Scientist: The target is an HTH LytTR-type domain-containing protein from Bacteroidales: MKQLLIIQNGSTEMMRLAFDEILYIRSDGNYCVMTLSNGEEIQLWMSLKAITELIDQQMRQQEIVFVRVGKQYVLNLHYISRIDTKKDQLSLWRKELSQKIVLDSISHKALQLLEEGIK

The starting nanobody is: EVQLVESGGGLVQPGRSLTLSCAASGFSDGLHPMGWYRQAPGKQRELVALIGSGLTLYADSVKGRFTISRDNAKNSIYLQMNSLRPEDTALYYCAKSKRGTLDIDESPFDYWGQGTQVTVSS

Folding the sequences together gives this model.
Amino acid sequence: MKQLLIIQNGSTEMMRLAFDEILYIRSDGNYCVMTLSNGEEIQLWMSLKAITELIDQQMRQQEIVFVRVGKQYVLNLHYISRIDTKKDQLSLWRKELSQKIVLDSISHKALQLLEEGIK
Amino acid sequence: EVQLVESGGGLVQPGRSLTLSCAASGFSDGLHPMGWYRQAPGKQRELVALIGSGLTLYADSVKGRFTISRDNAKNSIYLQMNSLRPEDTALYYCAKSKRGTLDIDESPFDYWGQGTQVTVSS
Repeated sequence: MKQLLIIQNGSTEMMRLAFDEILYIRSDGNYCVMTLSNGEEIQLWMSLKAITELIDQQMRQQEIVFVRVGKQYVLNLHYISRIDTKKDQLSLWRKELSQKIVLDSISHKALQLLEEGIK
Repeated sequence: EVQLVESGGGLVQPGRSLTLSCAASGFSDGLHPMGWYRQAPGKQRELVALIGSGLTLYADSVKGRFTISRDNAKNSIYLQMNSLRPEDTALYYCAKSKRGTLDIDESPFDYWGQGTQVTVSS
């Protein structure tokens, strides 16, 4: 049975998501934006720290792994398809997406650590 | 009460091998990141190896010589140290995070063991 993440998003929205539907989450000031595996973006009325703590509290399995990168991202490692330390780019892809997502604001050091750690 | 207990340290000749073990007890979660640090006299504590849900990282000075591994059923990690050198002499600490989400940019560890001494000397 897939474990669900339950999010109370502000006062008006409750969401239930499988952890493997989350592609990545990015910071947007005091808020963050979650991109789902189908490419849908959802604005979360909480900080990146807050959603990370929520994931940690509700996660029961380690098949879906999330890594926080500074104050910018929480990445689902299963969807990293490419790391290019020359261009300082990281690509996320899943077969439900028609196009890959390229992140180019991750530090060179963080990219090196990710590249070394996921091998 | 949570506890990390290291074992397997000792005195060995250069070029030999040792295996360190760390048993975690009292934790409700066996899958949070764990790692090995070391501290030589007069030096700062440094990361040796880290293992967390899908990531494995090593200090540059030990790459190719040391291997971290994890036995989730025993809530334990291990450090296989091959081709030991005098500069590997240090007190080795086990560490564990209270969080499941690894932070790649920061030290993730909240719990520490007492350490096990490794001395490499001819």

All structures and binding effects here are computed, with no experimental test.

What do the binder changes Thr56Ile and Thr101Val do in the first step?

Colleague: Together they are predicted to strengthen binding, and this design becomes the parent. In CDR3, Val101 gives up threonine's side-chain hydrogen bond to target Asp56 but adds packing on target Ile55 and Asp56, plausibly suiting a largely nonpolar patch. In CDR2, Ile56 adds contact with target Lys119.

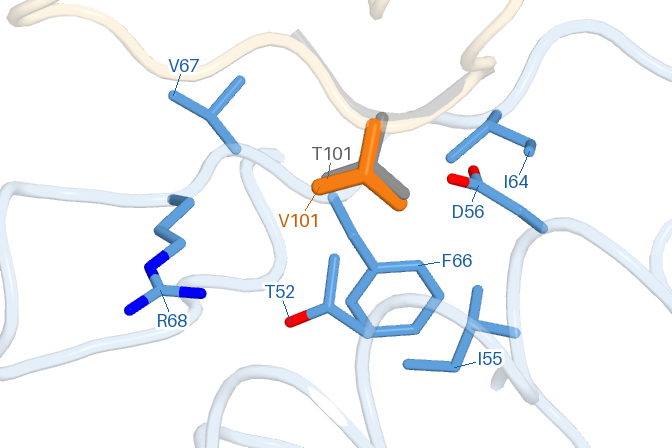
Thr101Val near target Ile55, Asp56 and Phe66, with the old side chain gray, the new orange and target residues blue. Only one of the repeated predictions is pictured each time, with dashes for its possible hydrogen bonds; the discussion ignores those that don't recur across predictions.

Scientist: What about Gly30Arg with Leu31Phe in CDR1?

Colleague: Predicted binding is about the same, so the parent stays. Arg30 finds no lasting partner, and Phe31 adds target Gln61 to its contacts without evident benefit.

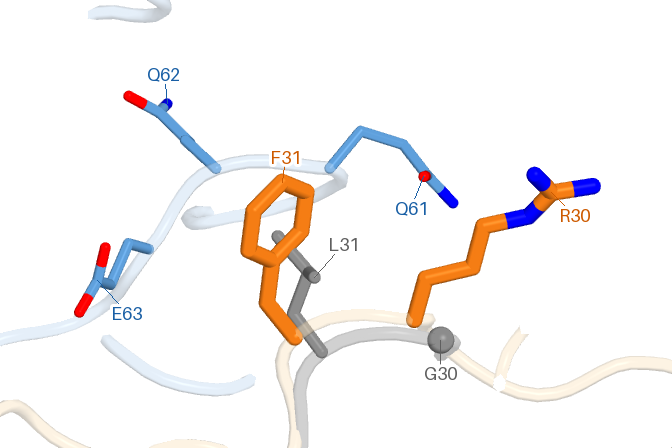
Gly30Arg and Leu31Phe with target Gln61, Gln62 and Glu63.

Scientist: And Gly54Asn with Asp103Asn?

Colleague: That pair is far inferior by the score. The binder cannot be placed reliably, so contacts offer no explanation. Its Gly54 normally grazes target Val65 and Leu77, where a side chain may not fit.

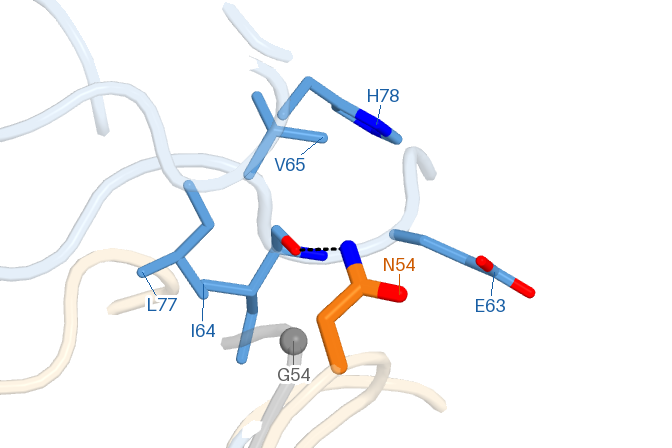
Gly54Asn with target Ile64, Val65 and Leu77.

Scientist: How do Gly54Glu and Leu57Lys fare?

Colleague: They are predicted to weaken binding greatly, again leaving the bound arrangement uncertain. Binder Leu57 normally rests against target Leu113, Glu116 and Gly117. Putting charge there, or crowding binder position 54, could be responsible.

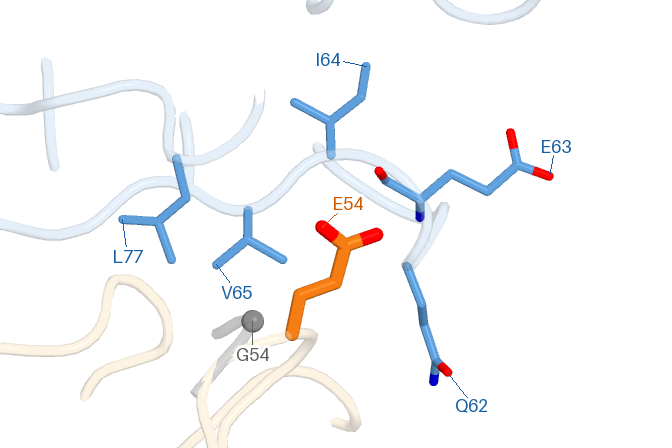
Gly54Glu with target Glu63, Val65 and Leu77.

Scientist: What happens with Ile56Glu and Asp105His?

Colleague: Binding is predicted to diminish sharply. Glu56 keeps isoleucine's contacts, while His105 lies against target Val69 and Ala110 and loses aspartate's hydrogen bond to the target Gly70 backbone. That spot may prefer a small hydrogen-bond acceptor, though contacts also shift elsewhere.

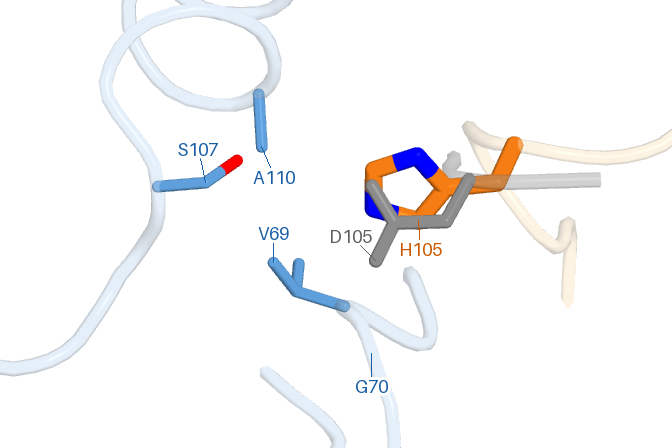
Asp105His beside target Val69, Gly70 and Ala110.

Scientist: And Gly100Lys with Asp103Asn?

Colleague: This step is predicted to boost binding, and both changes join the parent. Lys100 stretches along target Asp56 and Met59 and hydrogen-bonds to their backbones, despite the positive target Arg60 nearby. Asn103 still touches target Arg68 and gains a hydrogen bond to the target Gly70 backbone. Its acceptance here casts suspicion on Gly54Asn in the earlier pairing.

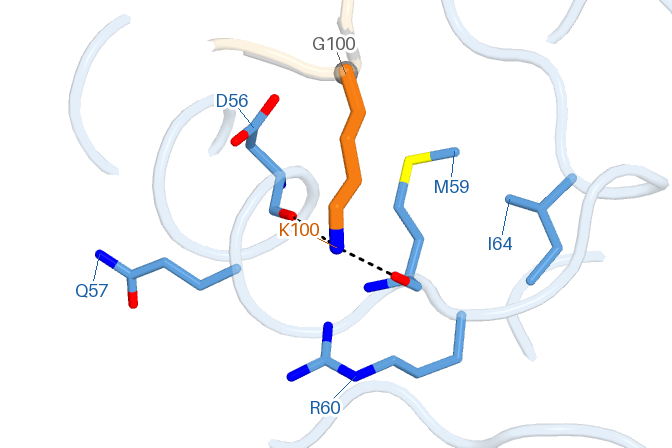
Gly100Lys beside target Asp56, Met59 and Arg60.

Scientist: What do Leu102Val and Ile104Leu do?

Colleague: They are predicted to weaken binding. Both positions keep their backbone hydrogen bonds with target Arg68, but Leu104 trades target Val69 and Leu113 for Val67 and Ala110. Binder Asn72 also loses its hydrogen bond to target Gln62. Altered branching at either position might disturb the fit.

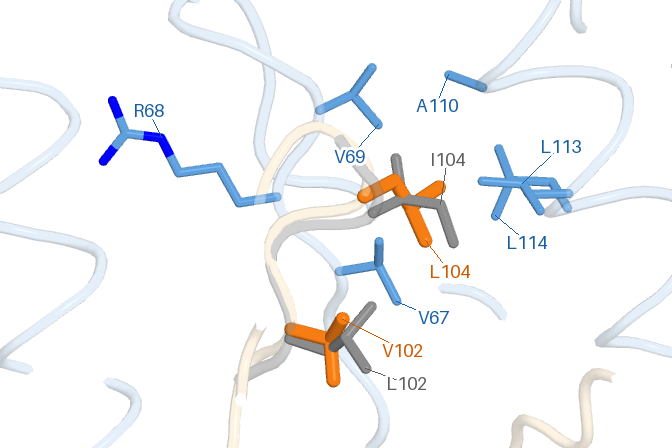
Leu102Val and Ile104Leu near target Arg68, Val69 and Leu113.

Scientist: How about Leu31Phe with Leu102Ile?

Colleague: They are level with the parent by the score and are not kept. Phe31 exchanges target Arg60 for Glu63. Ile102 retains the bond to target Arg68, which uses only backbone atoms.

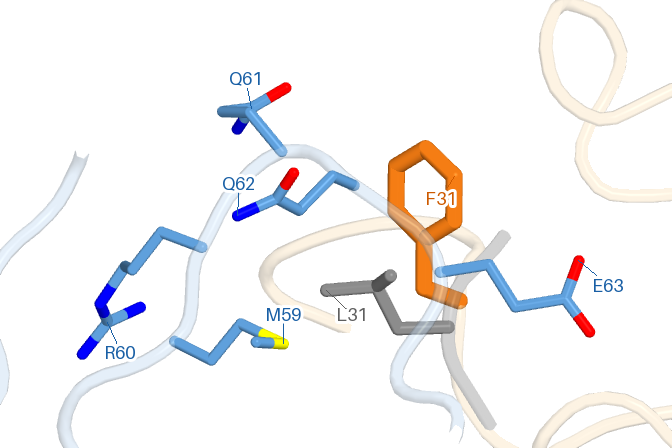
Leu31Phe near target Arg60, Gln61, Gln62 and Glu63.

Scientist: And Val101Asn with Asp105Trp?

Colleague: These are predicted to diminish binding greatly, and no trustworthy complex emerges. Plausibly, polar asparagine suits target Phe66 and Val67 poorly, while bulky tryptophan cannot reproduce aspartate's bond to target Gly70.

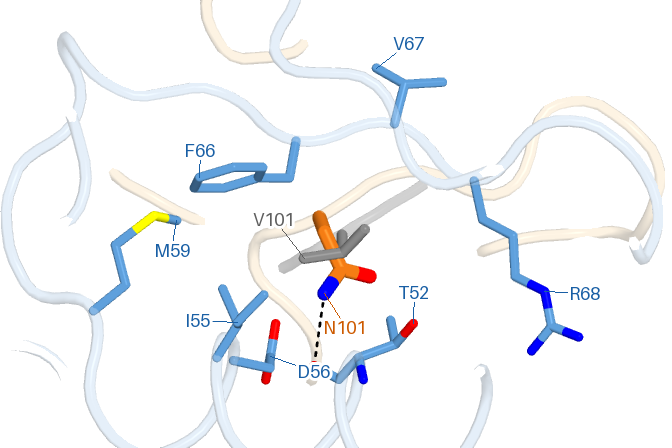
Val101Asn with target Thr52, Phe66 and Val67.

Scientist: What if Leu31Phe accompanies Ile104Leu?

Colleague: Predicted binding hardly moves, and the parent stands. Phe31 keeps leucine's partners, and Leu104 again shifts toward target Val67 and Ala110. That shift seems tolerable, hinting that Leu102Val was the costlier change earlier.

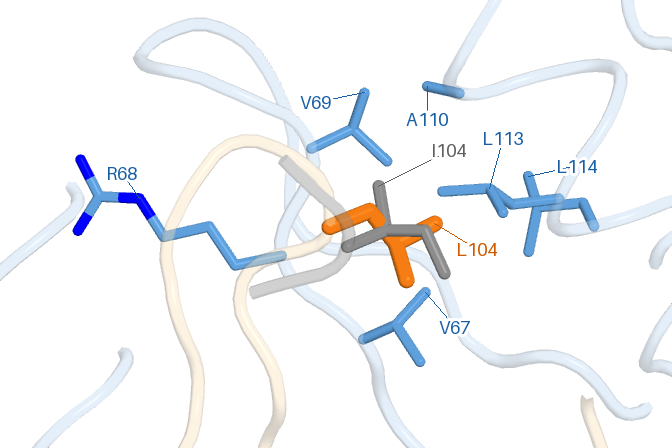
Ile104Leu among target Val67, Val69, Ala110 and Leu114.

Scientist: And Leu31Phe with Gly54Pro?

Colleague: The result is far inferior by the score. Pro54 meets target Leu77, while Phe31 loses target Arg60 and Gln62. Since Phe31 is tolerated in other pairings, the likelier problem is losing glycine's small size or backbone freedom.

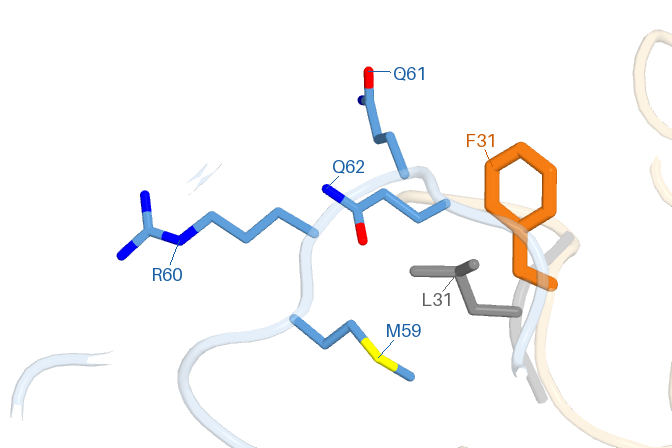
Leu31Phe with target Arg60, Gln61 and Gln62.

Scientist: What comes of Gly30Lys and Ile56Ser?

Colleague: Binding is predicted to weaken substantially. Lys30 makes no stable contact, and Ser56 keeps the backbone bond to target Gly117. Neighboring binder Leu55, however, loses target Leu77 and Ile118, suggesting that CDR2 sits less snugly.

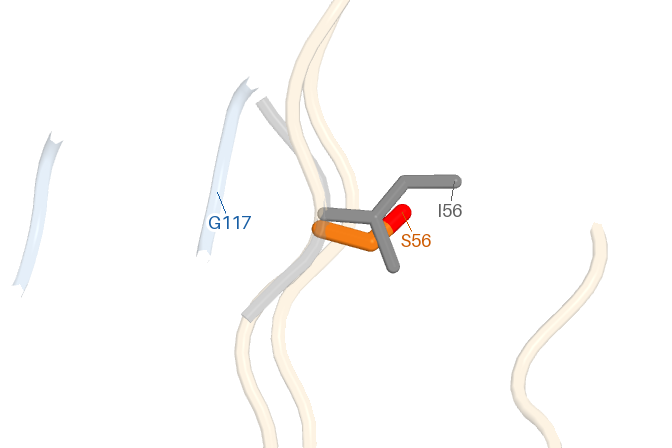
Ile56Ser beside target Gly117.

Scientist: And Gly30His with Ile56Thr?

Colleague: Predicted binding is essentially unchanged, so neither is kept. His30 leans on target Gln62, and Thr56 preserves the bond to target Gly117. Tolerance of the original threonine hints that Val101 mattered more in the first step, though nothing isolates it.

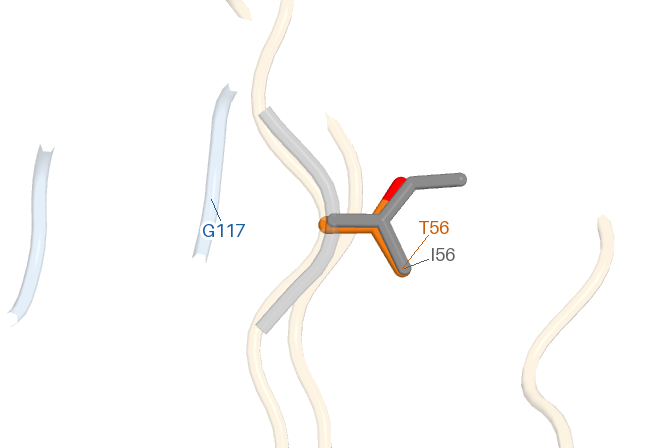
Ile56Thr beside target Gly117.

Scientist: How do Arg99Ser and Leu102Val compare?

Colleague: They are far inferior to the parent by the score. Ser99 gains a hydrogen bond to target Asp56, and Val102 a backbone bond with target Phe66. Yet binder Val101 loses both its backbone bond and its packing with target Asp56, so the new bonds may come at the price of a displaced loop.

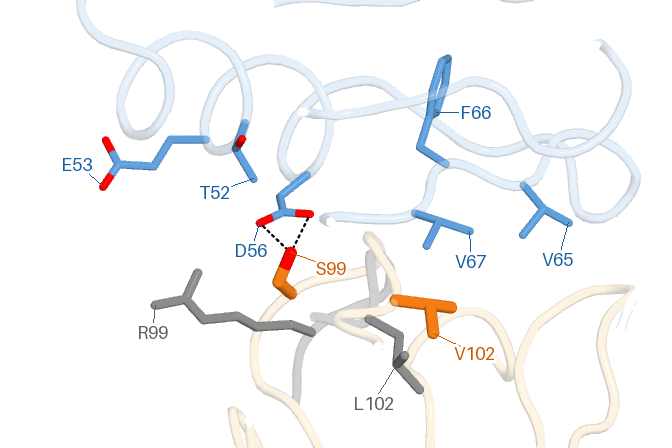
Arg99Ser and Leu102Val near target Glu53, Asp56 and Phe66.

Scientist: What about Ser53Tyr with Asn103Ile?

Colleague: This step is predicted to diminish binding sharply. Tyr53 reaches target Gln62, but binder Leu55 loses target Ile118, perhaps through crowding. Ile103 still touches target Arg68 but lacks asparagine's amide, and the bond to target Gly70 disappears.

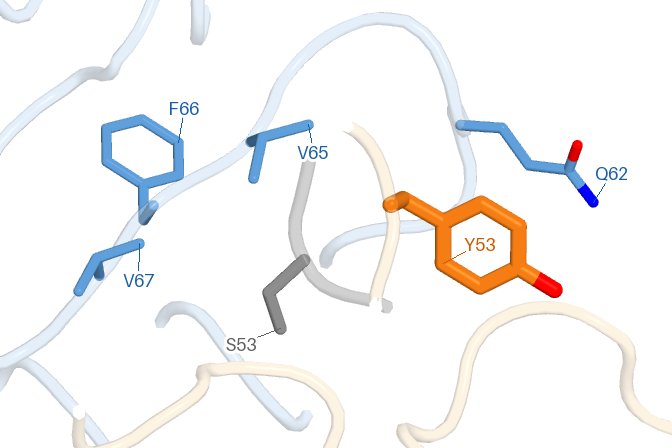
Ser53Tyr near target Gln62, Val65 and Phe66.

Scientist: And Leu55Tyr with Leu102Gln?

Colleague: They are predicted to weaken binding. Tyr55 keeps target Val67 and Gly117 but loses Leu77 and Ile118, suggesting that this hydrophobic patch fits leucine better than a larger, polar-tipped ring. Gln102 maintains the backbone bond to target Arg68.

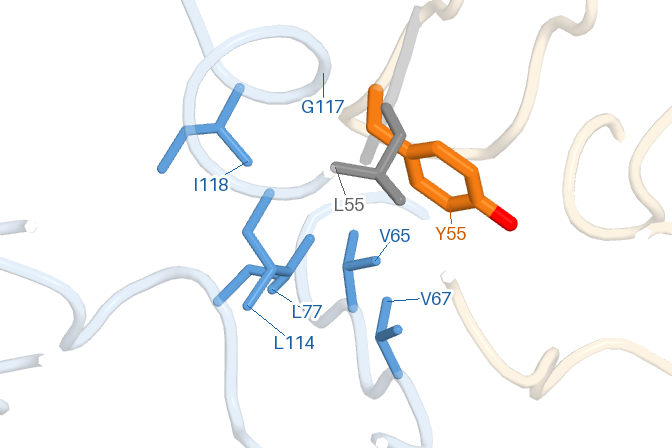
Leu55Tyr among target Val67, Leu77, Gly117 and Ile118.

Scientist: What do Lys100Leu and Val101Ile give?

Colleague: A design that is inferior by the score. Leu100 still lies along target Asp56 and Met59, but cannot make lysine's side-chain hydrogen bonds to their backbones, a plausible cost. Ile101 shifts its packing from target Asp56 to Ile55 and may contribute too.

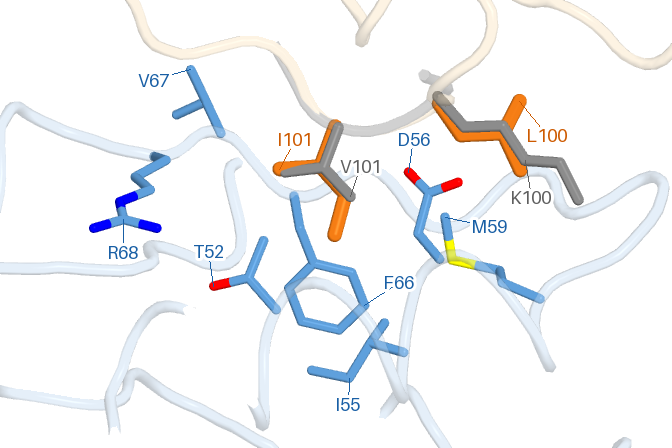
Lys100Leu and Val101Ile near target Ile55, Asp56 and Met59.

Scientist: And Ile104Asp with Asp105Trp?

Colleague: Binding is predicted to weaken greatly, with no dependable placement of the binder. Aspartate would bring charge against hydrophobic target Val69, Leu113 and Leu114, and tryptophan would probably sacrifice a bond to target Gly70.

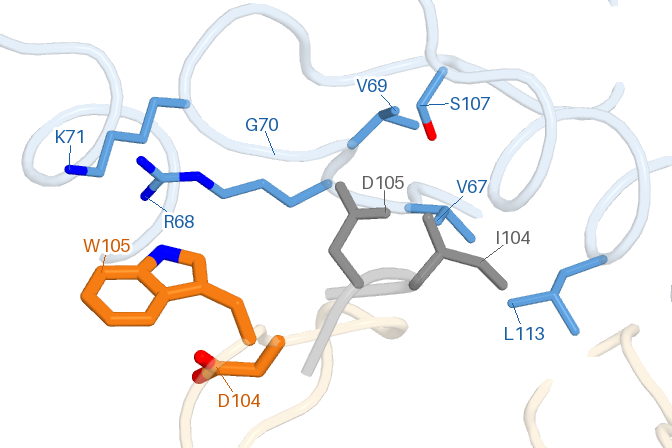
Ile104Asp and Asp105Trp laid onto the parent's pose, near target Val69, Gly70 and Leu113.

Scientist: Which design is best overall?

Colleague: The one carrying Thr56Ile, Gly100Lys, Thr101Val and Asp103Asn. It is far superior to the start by the score, with a confidently modeled interface: EVQLVESGGGLVQPGRSLTLSCAASGFSDGLHPMGWYRQAPGKQRELVALIGSGLILYADSVKGRFTISRDNAKNSIYLQMNSLRPEDTALYYCAKSKRKVLNIDESPFDYWGQGTQVTVSS

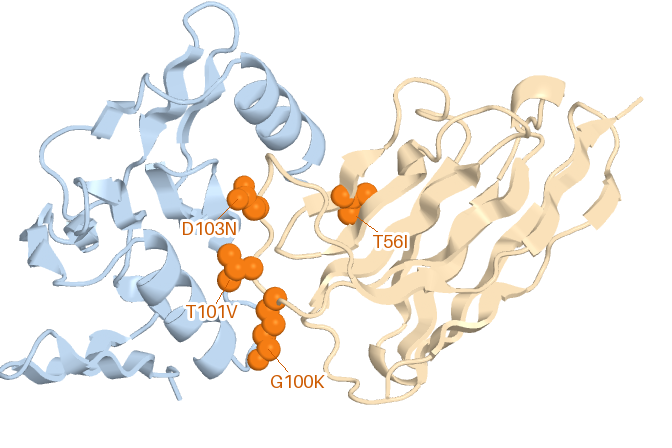
The final complex, with the target pale blue, the binder pale orange and side chains differing from the start as orange spheres.

Scientist: What does this target want from a binder?

Colleague: The predictions favor aliphatic side chains on its nonpolar patches: binder Leu55 against target Val67, Leu77 and Ile118, binder Leu57 against target Leu113, binder Val101 against target Phe66 and Val67, and isoleucine or perhaps leucine at binder position 104 near target Leu114. Backbone hydrogen bonds tie binder position 56 to target Gly117, and binder positions 102 and 104 to target Arg68.

Around these, they favor polar side chains that reach the target's backbone: binder Lys100 to target Asp56 and Met59, and binder Asn103 and Asp105 to target Gly70. In the binder framework, Lys63 forms a salt bridge with target Glu116, and Asn72 hydrogen-bonds to target Gln62.

Because the changes come in pairs, individual preferences remain inferences. Still, the predictions argue against replacing binder Gly54, putting asparagine at 101, valine at 102 or aspartate at 104, or introducing aromatic rings at 53, 55 or 105. Larger CDR1 side chains bring no evident gain.